The target was an MSMEG_0570 family protein from bacteria: MPEMTFRVRWPDGVEQRCYSPSLVVHEHFSIDDCYTVADFVERTGRAMAEASDRVRARFGFACTSAAATAEAVSRAAARYPGDAAVRVVAMHPPLEAS

The starting design was an 87-residue minibinder: SNYYVVSEEEFRRYEGWSDEEIAERAEREIEELLERLEGRDEERREFLEFIRRELRALRRIGPAEFPGYHSLLIRLLAQVRNARRAL

Predicted structure:
Amino acid sequence: MPEMTFRVRWPDGVEQRCYSPSLVVHEHFSIDDCYTVADFVERTGRAMAEASDRVRARFGFACTSAAATAEAVSRAAARYPGDAAVRVVAMHPPLEAS
Amino acid sequence: SNYYVVSEEEFRRYEGWSDEEIAERAEREIEELLERLEGRDEERREFLEFIRRELRALRRIGPAEFPGYHSLLIRLLAQVRNARRAL
């Protein structure tokens, strides 16, 4: 229900899907916006920390899938210069689907 | 209470498994545990139901263009087995 994916296009055109246990990603990214690689990593880290905090507040346990997503993004980002461009190309489900 | 903590040893145990093996084992063990708990241990039941939702979402999403997919499935299975071990 609150689970979602976001898809990013790295500076070399490679696309990667990322999992989030929370819709909070919509508060940190917008479809078709560009970010530097460094900024994208930082935003993803904040979004996943907030996602984990929401899980902890509701259920009493930390969300390791959020941490795993932040790690995967950070690992992929290491291939690119920090000032190169990353684009968010899709988010599912979309914000305000009515 | 710390079911969600996954050690490096636990992670390595499942690295050689296929995504299908991991997902199928996790689904089966979650179902067995939820049956055993049968309205008891609300905290553990809620944890397992959360893991089941994540697992089913990941199975629907699939591994295409998703380099962290295998790792996520492993973490879910390990967490389920940690919850079982605490019984």

The site spanned the target's strand residues around R17 and Y19 and a stretch of helix and loop bearing V55, F59, F61 and T64. Binder F47 and F50, in helix 3, met the hydrophobic patch around target F61. Binder E54, L58, F66 and L72 surrounded target Y19, while binder R53, E65 and R75 formed salt bridges with target E3, R7 and E71, respectively.

All structures and outcomes here were computed, and none was confirmed by experiment. Each variant was made from, and compared with, the best design so far, called the template.

The first variant, F47W, was predicted to outperform the starting design. In helix 3, the phenylalanine had rested against target F61, whereas tryptophan also reached F59, suggesting that the larger ring covered this hydrophobic patch better. Elsewhere, binder Y3 settled against target S52, A66 and A67, while binder Y4 and F50 gave up some packing. This variant became the template.

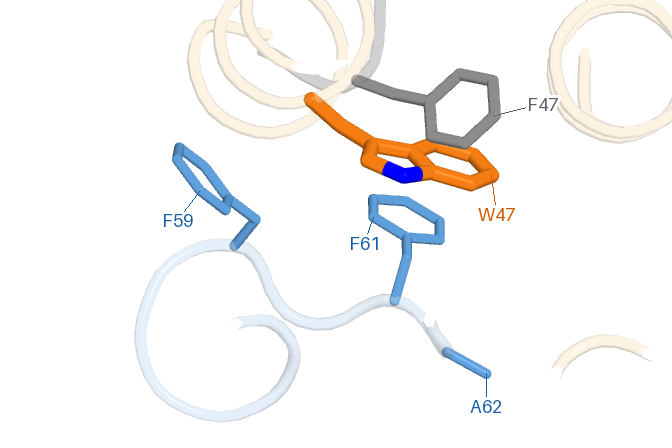
F47W beside target F59, F61 and A62, with the old side chain gray, the new one orange and target residues blue. Throughout, dashed lines are the polar contacts of just the one model drawn; the description keeps to bonds found in a majority of the models.

The outcome of Y4F/L72R was a large loss of predicted binding. Binder Y4, in the N-terminal loop, had lain against target A62 and T64, and binder L72, in helix 4, against target Y19, S65 and A68. The variant could not be placed reliably. Burying a charge at position 72 seemed more disruptive than losing a hydroxyl at position 4, but neither mutation was tested alone.

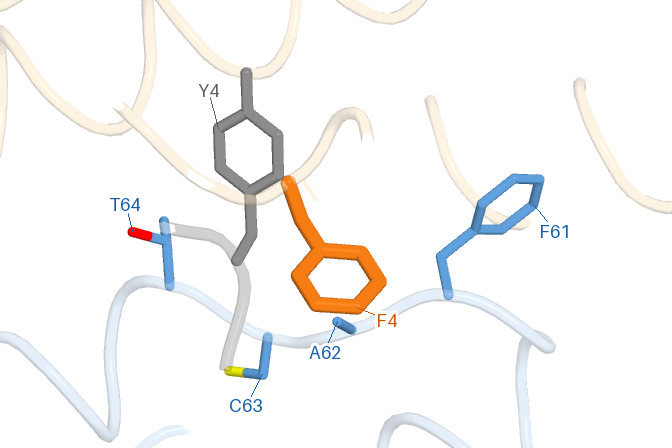
Y4F, overlaid on the template's pose, with target F61, A62, C63 and T64.

The binder was altered by Q79M, and its modelled grip loosened greatly. The helix 4 glutamine had hydrogen-bonded to the backbone of target A62 and leaned on T64. Methionine only grazed target T64, S65 and A68, and the binder docked differently. The amide, which can donate a hydrogen bond where methionine cannot, probably helped set the orientation.

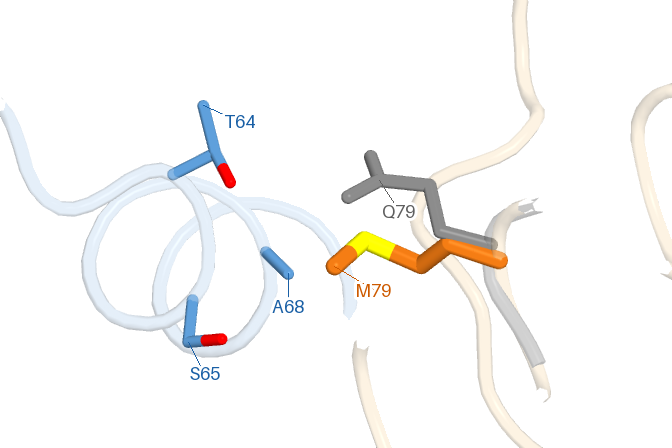
Q79M with target T64, S65 and A68, the template overlaid on the variant's pose.

When it came to R53W/L58R, both in helix 3, computed binding got much worse. Binder R53 had paired with target E3 and bonded to the backbone of M1, whereas tryptophan found no stable partner. Arginine at binder position 58 still lay against target Y19 and added hydrogen bonds to Y19 and S65, yet the pose shifted and binder Y3 lost its packing. New hydrogen bonds evidently did not make up for the losses.

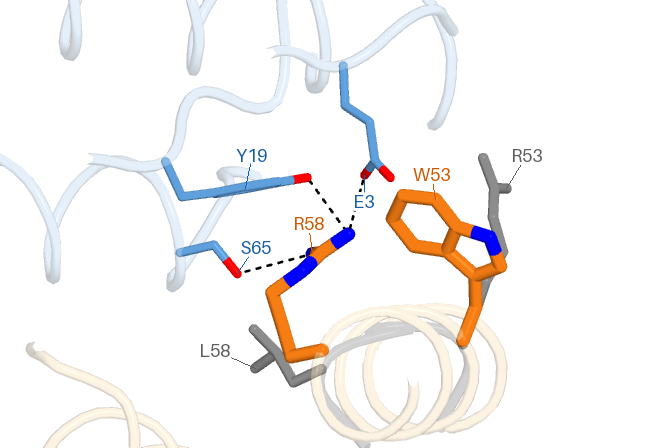
R53W/L58R with target E3, Y19 and S65, the template overlaid on the variant's pose.

Y3N/R75S was expected to bind far more loosely than the template. Binder Y3 had covered target S52, A66 and A67, while binder R75 had lain along target T64 and A68 and paired with E71. Neither replacement kept a lasting contact, perhaps for lack of reach. The binder also moved, and its Y4 lost backbone hydrogen bonds to target C63 and T64.

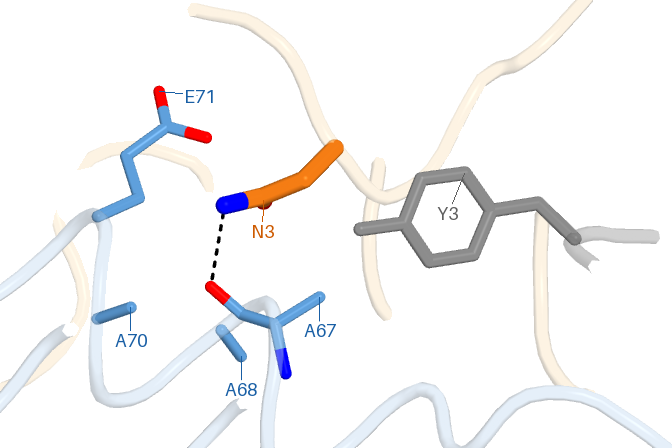
Y3N with target A67, A68, A70 and E71, the template overlaid on the variant's pose.

In silico, the affinity of W47F/Q79E declined sharply relative to the template. No dependable pose emerged. The variant gave up the tryptophan spanning target F59 and F61, along with the amide bonded to the backbone of target A62. Since the starting design had docked with F47, suspicion fell on the glutamate, whose charged side chain cannot donate a hydrogen bond.

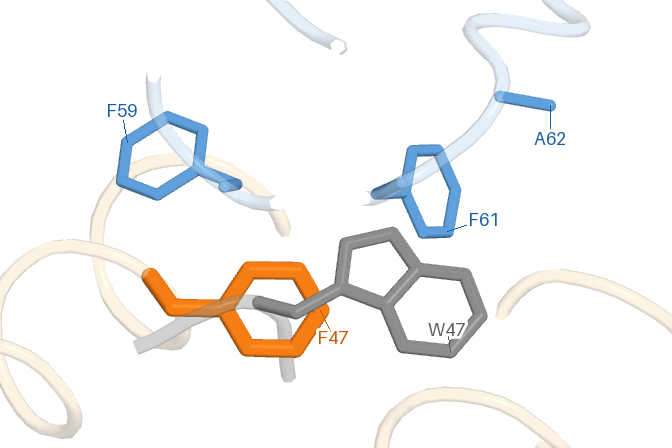
W47F with target F59, F61 and A62.

On assessment, R53I/R75Y was predicted to underperform the template by a wide margin. The mutations removed the binder's salt bridges to target E3 and E71, and its position became uncertain. As in the earlier variants that replaced either arginine, lost charge pairing was a plausible cause, though the share of each remained unknown.

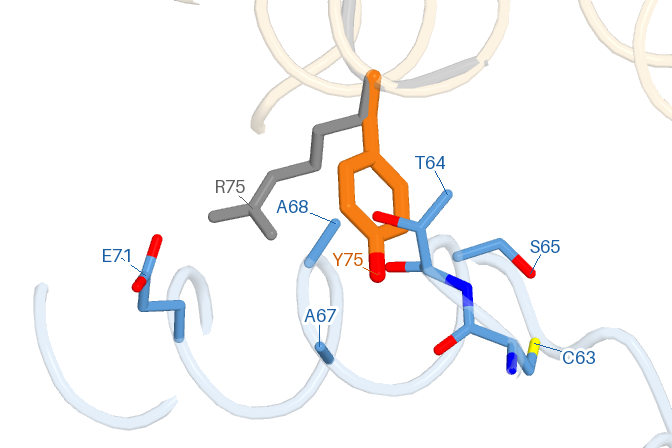
R75Y, overlaid on the template's pose, with target residues including T64, A68 and E71.

The result of I61K was a steep loss of predicted binding. At the end of helix 3, isoleucine had sat against target T5 while its backbone bonded to target R17. The lysine variant had no trustworthy pose to inspect, but the result suggested that this spot suited a compact nonpolar side chain better than a long, charged one.

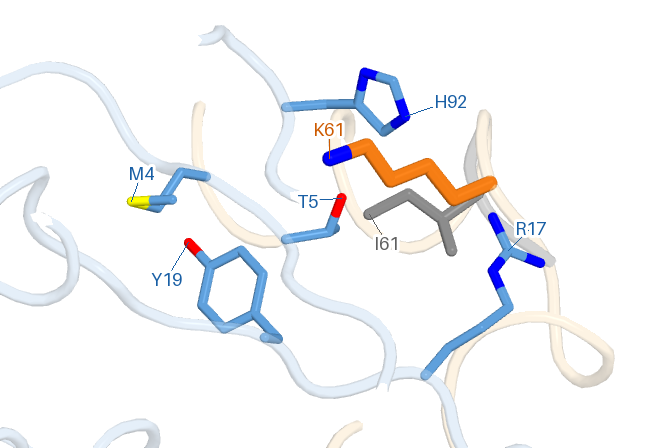
I61K, overlaid on the template's pose, with target residues including T5, R17 and Y19.

With N2D/E43Q, the binder's modelled grip tightened. In the N-terminal loop, aspartate kept a backbone hydrogen bond to target S52 but lost asparagine's bonds to target D53 and R56. In helix 3, glutamine stayed against target F61 and added a hydrogen bond to the backbone of F59. That bond may have helped, although the mutations were not separated and the contacts at position 2 did not explain a gain. Both joined F47W in the new template.

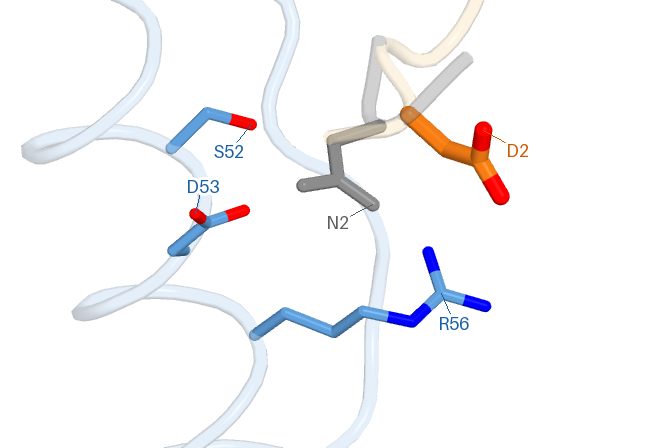
N2D with target S52, D53 and R56.

As for L58E/L76R, predicted binding got far worse. Binder L58 had pressed against target Y19, while binder L76, in helix 4, had only brushed target T64. The variant found no well-defined pose. Stripping water from new charges at the interface may have been costly, particularly beside the tyrosine ring.

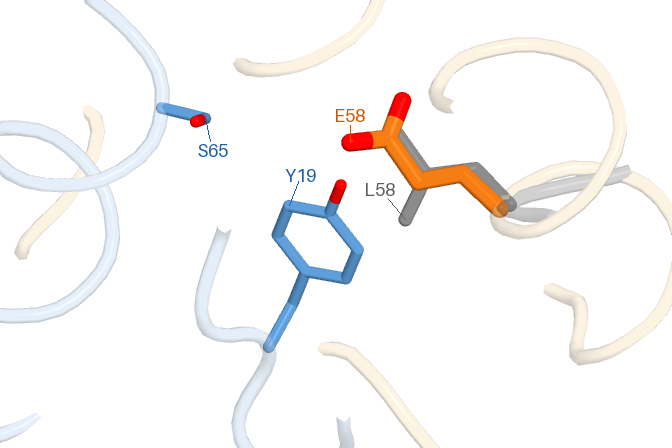
L58E, overlaid on the template's pose, with target Y19 and S65.

F66E was computed to be a much looser binder than the template. From the loop between helices 3 and 4, the phenylalanine had helped enclose target Y19. With glutamate there, the binder could not be docked with confidence, probably because a carboxylate could not replace the ring's broad nonpolar surface.

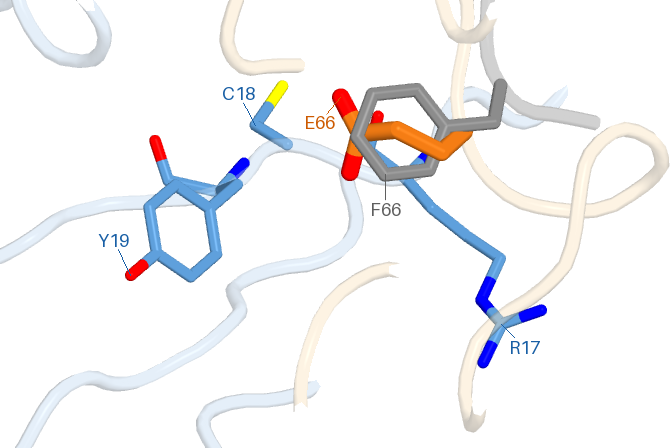
F66E, overlaid on the template's pose, with target R17, C18 and Y19.

The predicted affinity of L58F/G62E fell far below the template's. Binder L58 had fitted against target Y19, and the loop residue G62 had scarcely met target R17. No reliable pose remained to explain the drop. Phenylalanine may have crowded the tyrosine, or the loop may have needed glycine's flexibility.

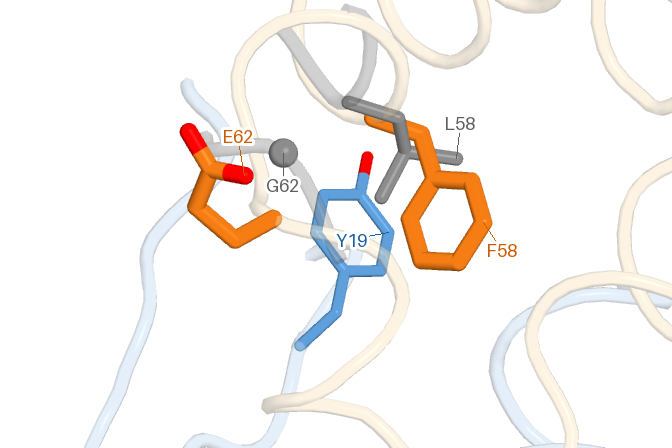
L58F/G62E with target Y19.

When modelled, S1M/E46N greatly underperformed the template. Binder S1 had hydrogen-bonded to the backbone of target A49, whereas methionine merely skimmed target R56. In helix 3, asparagine retained contact with target F59 but lost glutamate's salt bridge to target R58. Binder D2 and Y3 also lost contacts, so a dislodged N-terminus, the missing charge pair or both could have been responsible.

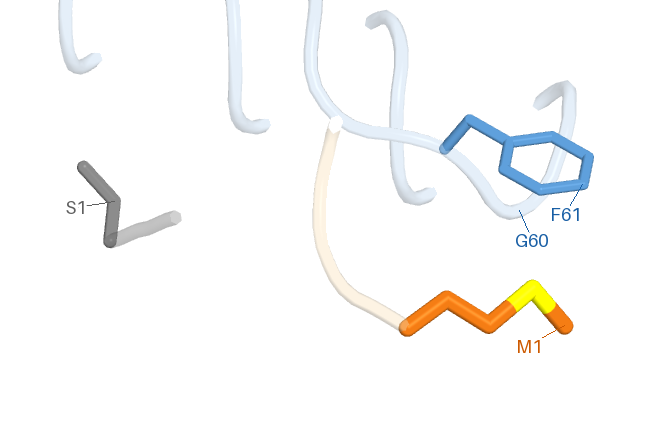
S1M with target G60 and F61, the template overlaid on the variant's pose.

The outcome of E54L was a large loss of computed binding. This helix 3 glutamate had lain against target Y19 and hydrogen-bonded to both Y19 and S65. Leucine could offer packing but no side-chain hydrogen bonds, and the pose became uncertain. The target's hydroxyls apparently needed a polar partner among the binder's hydrophobic residues.

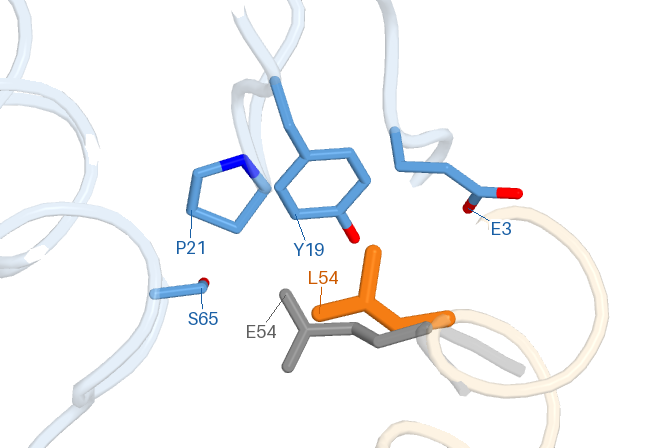
E54L, overlaid on the template's pose, with target E3, Y19, P21 and S65.

Helix 3 was altered by Q43I/F50V, and the predicted grip weakened greatly. Isoleucine touched target F59 but lacked glutamine's hydrogen bond to its backbone and contact with F61. Valine also met target F59 but, unlike phenylalanine, fell short of V55. The binder's N-terminal loop lost contacts too. Thinner coverage of the patch and the lost bond may both have contributed, despite new hydrogen bonds to target R17 and T64.

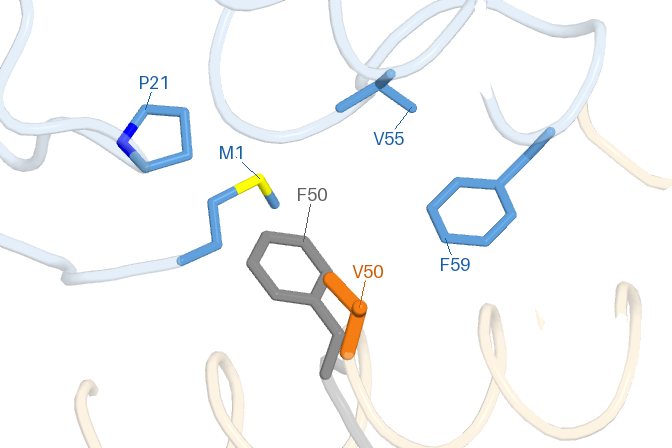
F50V with target M1, P21, V55 and F59.

When it came to A57M, predicted binding got worse. The helix 3 alanine had touched target E3, and methionine extended to M4 and Y19 as well. Binder R53 gained packing against target M1, while binder E65 lost packing against target R17. The contacts did not readily explain the decline, though the longer side chain may have crowded its neighbors.

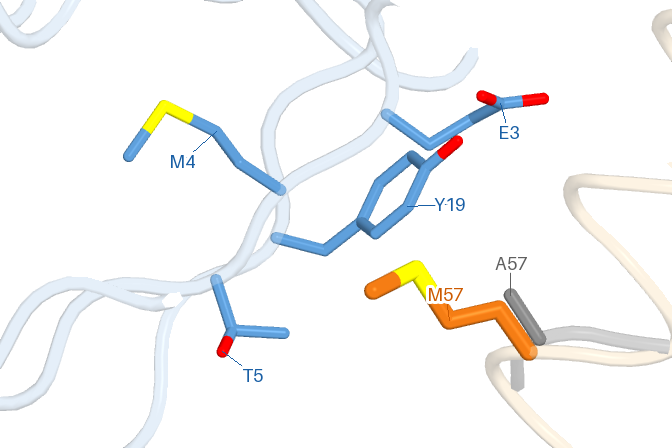
A57M with target E3, M4, T5 and Y19.

The best design overall was N2D/E43Q/F47W, with a confidently modelled interface and far better predicted binding than the start: SDYYVVSEEEFRRYEGWSDEEIAERAEREIEELLERLEGRDEQRREWLEFIRRELRALRRIGPAEFPGYHSLLIRLLAQVRNARRAL

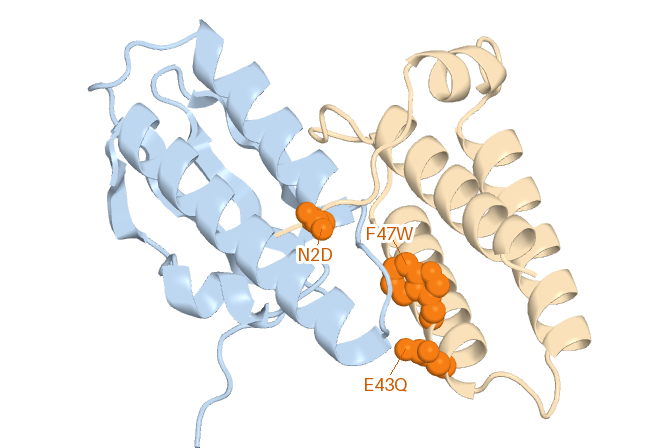
The final complex, with the target pale blue, the binder pale orange and the side chains of N2D/E43Q/F47W as orange spheres.

For this target, the predictions favored large aromatics at binder positions 47 and 50 over the V55, F59 and F61 patch, with tryptophan preferred at 47. Around target Y19 and T5, they favored nonpolar binder residues F66 and I61, a hydrogen-bonding E54 and a small A57. Binder Q79 supplied an amide for the target's backbone. Evidence from paired mutations, and thus less certain, supported binder D2 with Q43, leucines at 58 and 72, an N-terminal loop retaining S1, Y3 and Y4, and charged E46, R53 and R75 opposite target R58, E3 and E71. The predictions argued against putting charges in the nonpolar positions, trading hydrogen-bonding or salt-bridging side chains for hydrophobic ones, and adding bulk beside target Y19.